User: Which surface does this 63-residue minibinder cover on its target, a transposase family protein from Enterococcus cecorum?

Target: KMSLLNNIKKTCQSTTTFIKKLLSIKDDNITFPTYTDALSEEEVHGVPSKVFSGLLSYPENPYCCPKCGVVGSVIKHTPKASLIQMIPFQNVPAYLRLYKQRYRCKDCDHTFSATTNIVDENCYISKALKFAILSDLKQKCSMTDIANRYFVSPKTVERILKSYTYEVNPYTYQLPE

Starting binder: SEEKIKQLLKELEEIEESEDIFSKDLDKNGVQYLSPESSIQKIKAIFSNLERIIEEAEEIAKQ

Co-folded model of the target and the binder:
């Protein structure tokens, strides 16, 4: 019945909110489907990890093609997954397998993906995780201890530190929203 | 049947209540210090129950 379907939708929305709270995600365009494989246990880089599968999609298709400008030409295209490292659950690494909705322009065949501010472009470590690592570095924790704590390589910790301390205006560094 | 629909609506309500309780625990205790195993089991139970309820609702819609 209509009442049952509406309540299923409401509960799915509350579950999405719940998971986003657990993962420190502040992006309205990310949802978590309620299928049994949405939470899986997988080895990532040889370490048993928890993997949450989520969908990043705009509420409506973009108004026009960002390349050619034609209005009403944008249709959905096959989503593509990326694996983003999140803050671990104590001693258990956590990842977001984010299925990014892709779009295609019917007129010029340009394809593009939905975007999110929880991770920087061309990066697979969430901003939340980067910030946690930076916070520990400010407290003078050793790079090796930080790498072990967050399940990242020491080179990754070093890169994060260098990008923060290199002549970068602190106001251009964005915190996860 | 109407009895089945009422059963499913009650189960959905129970899921939301469970989520509210867990969410309050997260606010109080912080996500980093929660037991990973307990949290994962709760999430798995929610996903399993929702998937079953959706399947049963689809069956009812076929009538």
């Amino acid at each position: 019945k209509m009442s049952l379907l509406n309540n299923i939708k409401k509960t799915c929305q509350s579950t999405t909110t719940f998971i986003k709270k657990l993962l420190s995600i502040k992006d309205d365009n990310i949802t978590f489907p309620t299928y049994t494989d949405a939470l899986s246990e997988e080895e990532v880089h040889g370490v048993p990890s928890k993997v949450f599968s989520g969908l990043l999609s705009y509420p409506e298709n973009p108004y026009c093609c960002p390349k050619c400008g034609v209005v009403g030409s944008v249709i959905k295209h096959t989503p593509k997954a990326s694996l983003i490292q999140m803050i671990p659950f104590q001693n258990v690494p956590a990842y977001l397998r984010l299925y990014k909705q892709r779009y295609r322009c019917k007129d010029c065949d340009h394809t593009f993906s939905a975007t999110t501010n929880i991770v920087d472009e061309n990066c697979y470590i969430s901003k939340a995780l980067k910030f946690a690592i930076l916070s520990d570095l400010k407290q003078k924790c050793s790079m090796t201890d930080i790498a072990n704590r967050y399940f990242v390589s020491p080179k990754t910790v070093e890169r994060i530190l260098k990008s923060y301390t290199y002549e970068v205006n602190p106001y251009t560094y964005q915190l996860p929203e | 049947s109407e009895e089945k629909i009422k059963q499913l609506l009650k189960e959905l309500e129970e899921i939301e209540e469970s989520e509210d309780i867990f969410s309050k625990d997260l606010d109080k205790n912080g996500v980093q210090y929660l037991s990973p195993e307990s949290s994962i089991q709760k999430i798995k139970a929610i996903f399993s129950n929702l998937e079953r309820i959706i399947e049963e609702a689809e069956e009812i819609a076929k009538q």

Expert: Its two helices cover the target's helical stretch from L4 to L22 and nearby loop and strand residues, while its connecting loop lies by target F89. All structures and outcomes here are computed, with no binding measured.

User: Binder L50, in helix 2, rests against target T11, T15 and T34. Tell me what L50T does to affinity.

Expert: Lowers it sharply, by prediction. No reliable pose emerges. Threonine is probably too short and polar to fill leucine's space.

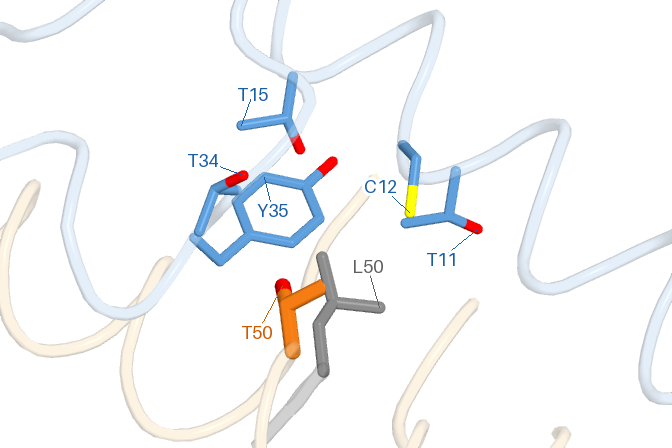
L50T near target T11, T15 and T34, with the old side chain gray, the new orange and target residues blue. The close-ups each come from a single predicted structure, whose polar contacts are dashed; the text counts only contacts that most of the models share.

User: Binder L26, in helix 1, meets target K21 and L22; loop residue L34 grazes target Q90. Does L26F with L34P improve on the baseline?

Expert: No, it's a large predicted step backward, without a convincing pose. The ring may crowd the target, or proline may distort the loop; their effects cannot be separated.

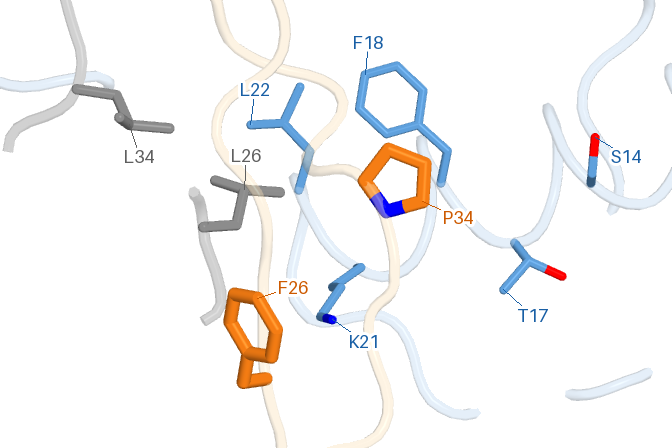
L26F and L34P overlaid on the earlier pose, with target F18, K21 and L22.

User: Binder F47, in helix 2, sits among target T15, T34, A38 and L39. What does F47G do to binding?

Expert: It greatly weakens predicted binding, leaving the placement uncertain. Glycine likely empties a hydrophobic pocket and loosens the helix.

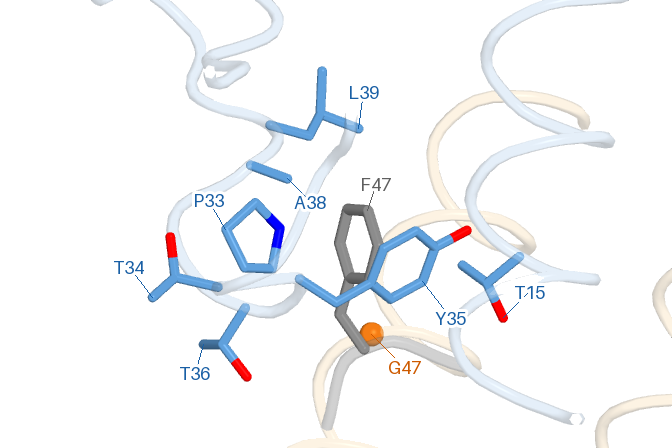
F47G with target T15, T34, A38 and L39.

User: Binder I5, in helix 1, only brushes target K1 and L4. What is the expected effect of I5L?

Expert: It is expected to diminish binding severely, and no dependable pose results. Such light contacts don't explain the loss.

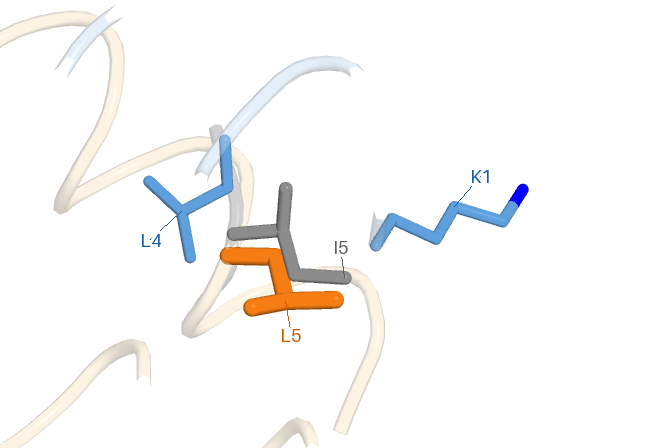
I5L overlaid on the earlier pose, beside target K1 and L4.

User: Binder E51, in helix 2, hydrogen-bonds to target T36. Is E51P an improvement or a regression?

Expert: A large predicted regression, with no clear bound arrangement. Proline cannot make that side-chain bond and probably disrupts the helix. The starting design remains the baseline.

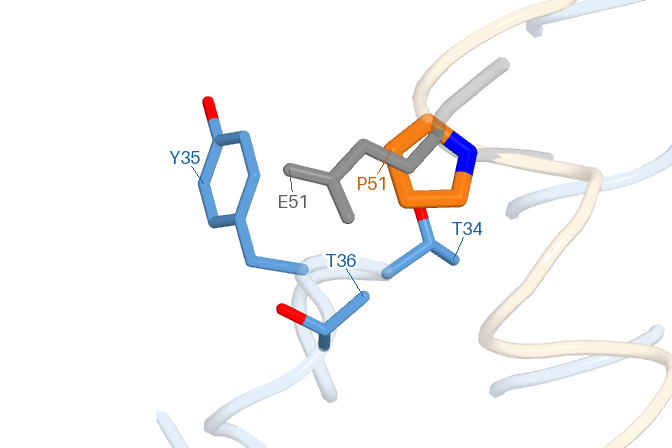
E51P overlaid on the earlier pose, near target T34, Y35 and T36.

User: Binder loop residue Y33 skims target Q90. Tell me what Y33N does to affinity.

Expert: Raises it, in the prediction, so this mutant becomes the baseline. N33 still only skims target Q90, and binder F47 loses contact with target L39. The contacts offer no clear reason for the gain.

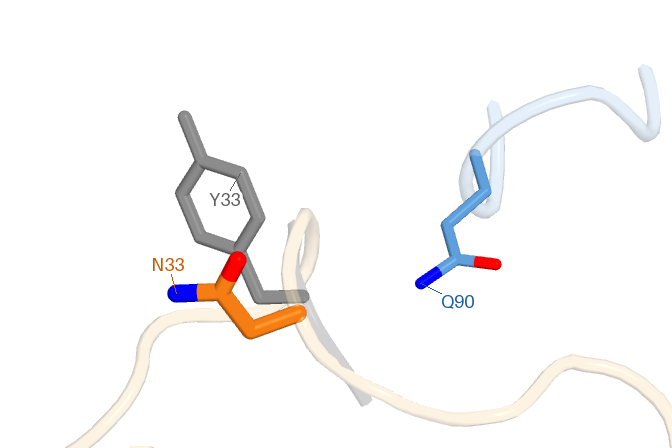
Y33N beside target Q90.

User: Binder L26 now leans on target L22, and loop residue P36 on target F89 and V92. Is L26Y with P36V an improvement?

Expert: No, predicted binding falls steeply, and the pose is unresolved. Both mutants with a ring at 26 fare badly, suggesting limited room, but each also adds or removes a loop proline, which could be responsible.

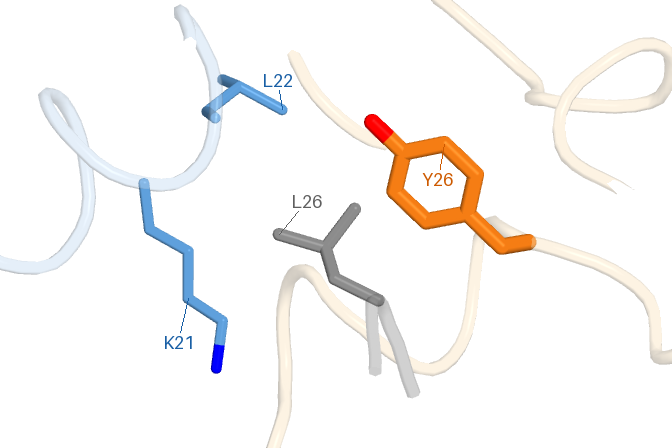
L26Y overlaid on the earlier pose, with target K21 and L22.

User: Binder F22, in helix 1, touches target F18; Q41, in helix 2, has no lasting target contact. What do F22I and Q41H together do to binding?

Expert: They greatly strengthen predicted binding, and both join the baseline. I22 still meets target F18, while H41 finds no steady partner. The binder loop shifts its grip: V31 gains target I87 and a backbone-to-backbone hydrogen bond with target Q90, Q32 gains target P88, and P36 leaves target F89 and V92. Binder I43 also loses target L39. A smaller residue at 22 may let the loop settle differently, though neither change is isolated.

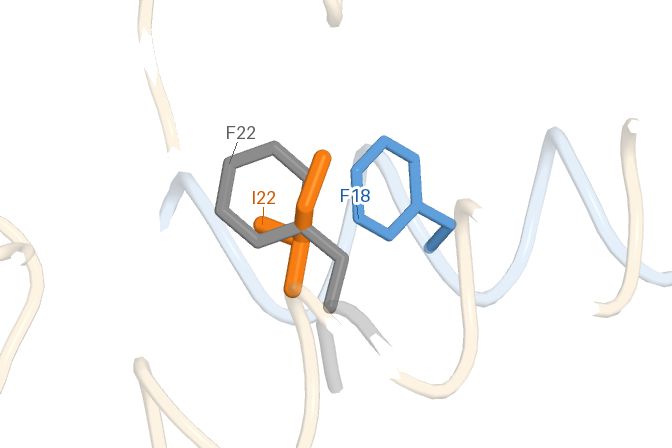
F22I against target F18.

User: Binder F47 now nestles among target T15, F18, I19, A38 and L39. What should I expect from F47N?

Expert: Expect much diminished binding. N47 merely grazes target T34, D37 and A38, and binder V31 loses its backbone bond. As with glycine, the pocket apparently misses a large hydrophobic group.

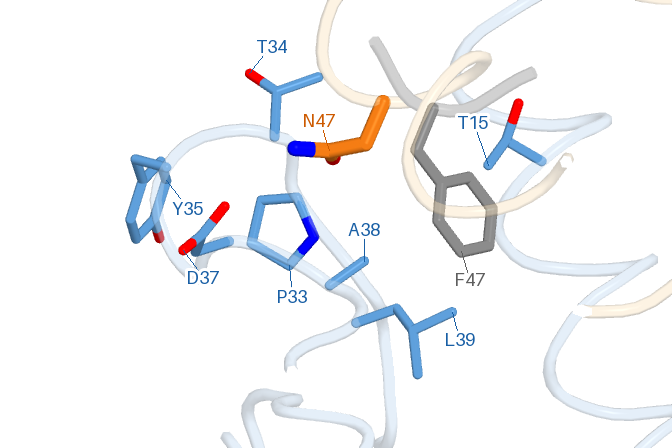
F47N with target T34, D37, A38 and L39.

User: Binder L8, in helix 1, contacts target L4, and binder E51 rests on target T36. Is L8I with E51R an improvement or a regression?

Expert: A predicted regression. Both keep their partners, but binder F47, L50 and I53 lose target A38, T11 and I8, respectively. Helix 2 may sit less snugly, through either change.

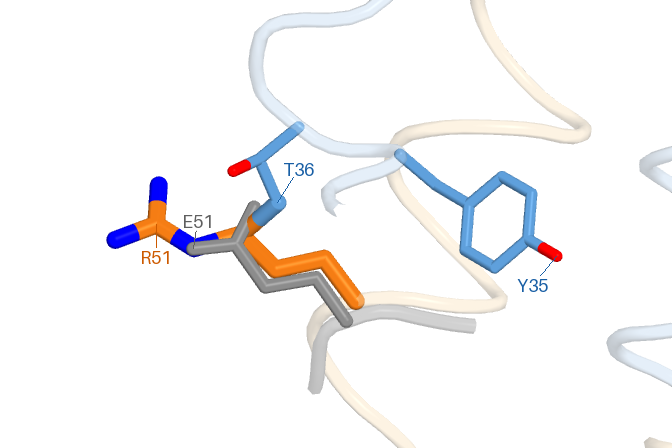
E51R beside target Y35 and T36.

User: The backbone of binder loop residue S35 hydrogen-bonds to target Q90. Binder I60, in helix 2, touches target K1 and bonds to it through the backbone. Tell me what S35A with I60T does to affinity.

Expert: Lowers it greatly, as modelled. A35 keeps its bond, but T60 lets go of the target, and binder V31 loses target I87 and its bond to target Q90. Either change could be unsettling the interface.

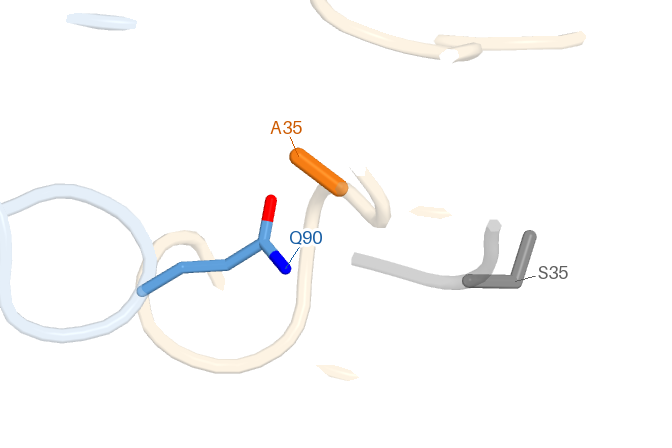
S35A near target Q90, with the old binder overlaid on the new pose.

User: Binder loop residue Q32 touches target P88 and hydrogen-bonds to target N91 and the R149 backbone. Binder I40, in helix 2, meets target L39, K50 and F89. Is Q32M with I40V an improvement?

Expert: No, it's predicted to be on par. M32 lies against target I87, P88, R149 and Y150. V40 swaps target L39 for E41, while binder I43 picks up that leucine. New packing may offset the lost hydrogen bonds.

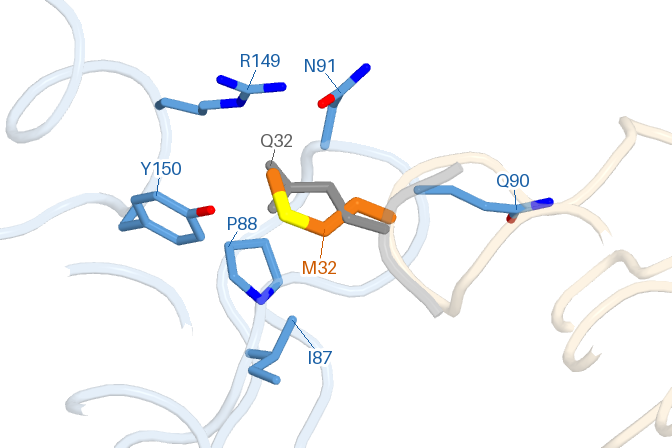
Q32M among target I87, P88, N91, R149 and Y150.

User: What does Q32M alone do, replacing the glutamine that bonds to target N91 and R149?

Expert: Nothing notable; predicted binding holds steady. Methionine makes the same contacts as in the double mutant, suggesting an even trade of polar bonds for packing, and little effect from I40V. Neither change is kept.

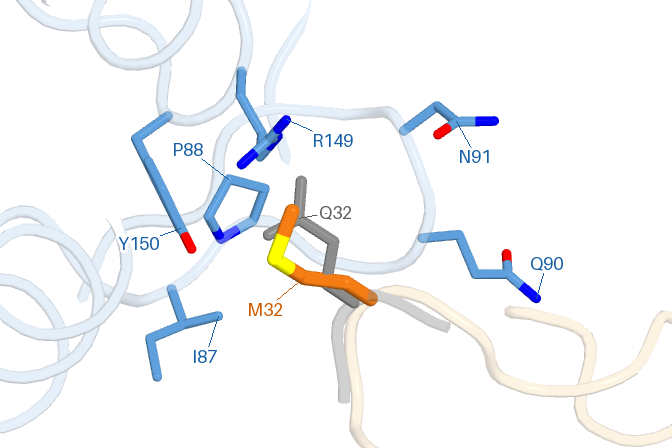
Q32M with target P88, N91, R149 and Y150.

User: Binder K44, in helix 2, touches target L39 and forms a salt bridge with target E41. What is the expected effect of K44W?

Expert: It is expected to diminish binding. W44 spreads over target L39, S40, E41 and K50, but the salt bridge goes, as does binder V31's backbone bond. Broader packing apparently cannot repay those losses.

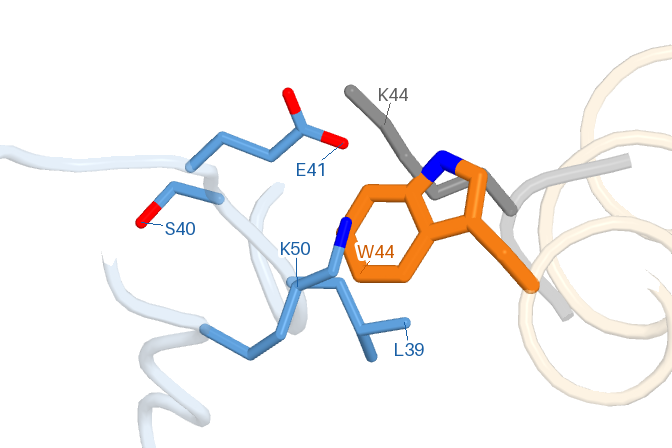
K44W with target L39, S40, E41 and K50.

User: Binder A57, in helix 2, touches target L4. Is A57F an improvement or a regression?

Expert: Neither; predicted binding is on par, so alanine stays. F57 reaches target L4, L5 and I8. This edge seems to accept bulk without rewarding it.

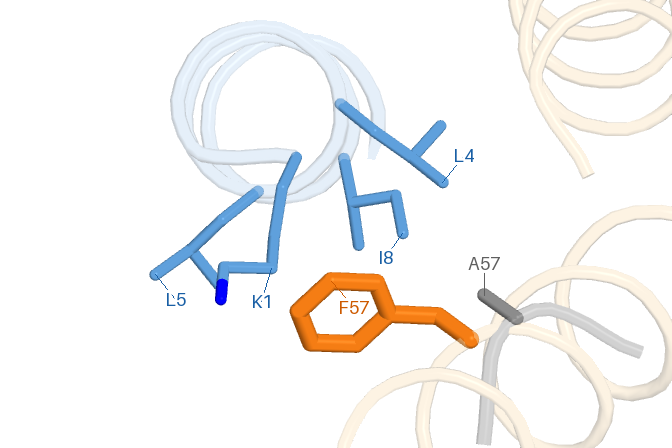
A57F beside target L4, L5 and I8.

User: Binder loop residue S38 makes a backbone hydrogen bond to target Q90, and binder F47 fills the pocket around target I19 and L39. Tell me what S38N with F47W does to affinity.

Expert: Leaves it about unchanged, by prediction, and the baseline stands. N38 keeps the bond, W47 contacts target I19, Y35, A38, L39 and F52, and binder E51 gains hydrogen bonds to target T36. Another aromatic ring plausibly fills the pocket as glycine and asparagine cannot.

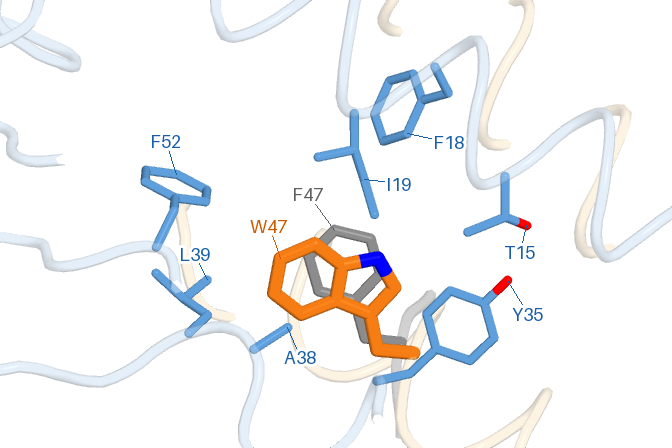
F47W among target I19, Y35, A38, L39 and F52.

User: In the baseline, binder E51 simply rests against target T36. Is E51D an improvement?

Expert: Yes, a predicted improvement, and it is kept. D51 touches target T34 and Y35, hydrogen-bonding to the target backbone at Y35 and T36 and to the T36 side chain, although binder I46 loses target F18. The shorter side chain probably holds its carboxylate at a better distance from this loop.

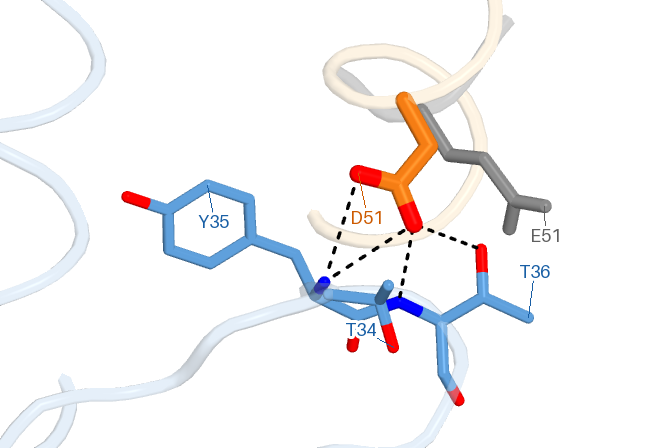
E51D with target T34, Y35 and T36.

User: Which mutant ranks best overall?

Expert: The one carrying F22I, Y33N, Q41H and E51D, predicted to bind far better than the start, with a confidently modelled interface.

Its sequence: SEEKIKQLLKELEEIEESEDIISKDLDKNGVQNLSPESSIHKIKAIFSNLDRIIEEAEEIAKQ

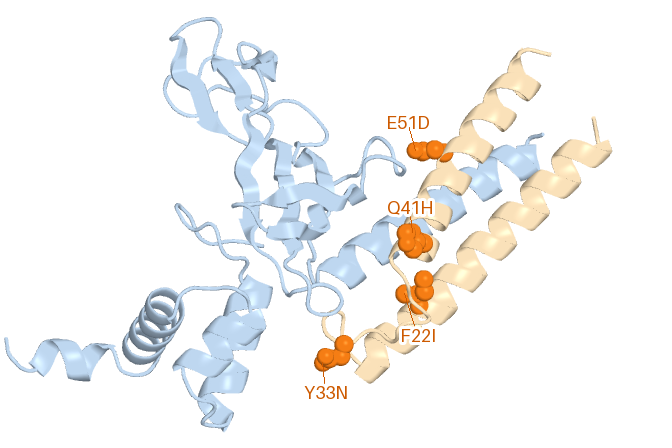
The final complex, with the target pale blue, the binder pale orange and side chains differing from the start as orange spheres.

User: What does this target want from a binder?

Expert: The predictions favor a hydrophobic center, with an aromatic ring at binder position 47 and leucine at 50, flanked by aliphatic residues at 8, 12, 26, 40 and 43. Around it, they favor aspartate at 51 for the target's T34–T36 loop, lysine at 44 opposite target E41, and a binder loop whose backbone pairs with target Q90. I22 and H41 are favored as a pair, and N33 for unclear reasons.

They argue against small or polar replacements in the center, proline at 51 and trading the salt bridge for bulk, and less certainly against rings at 26. Extra hydrophobic contact at 32 or 57 brings no predicted gain.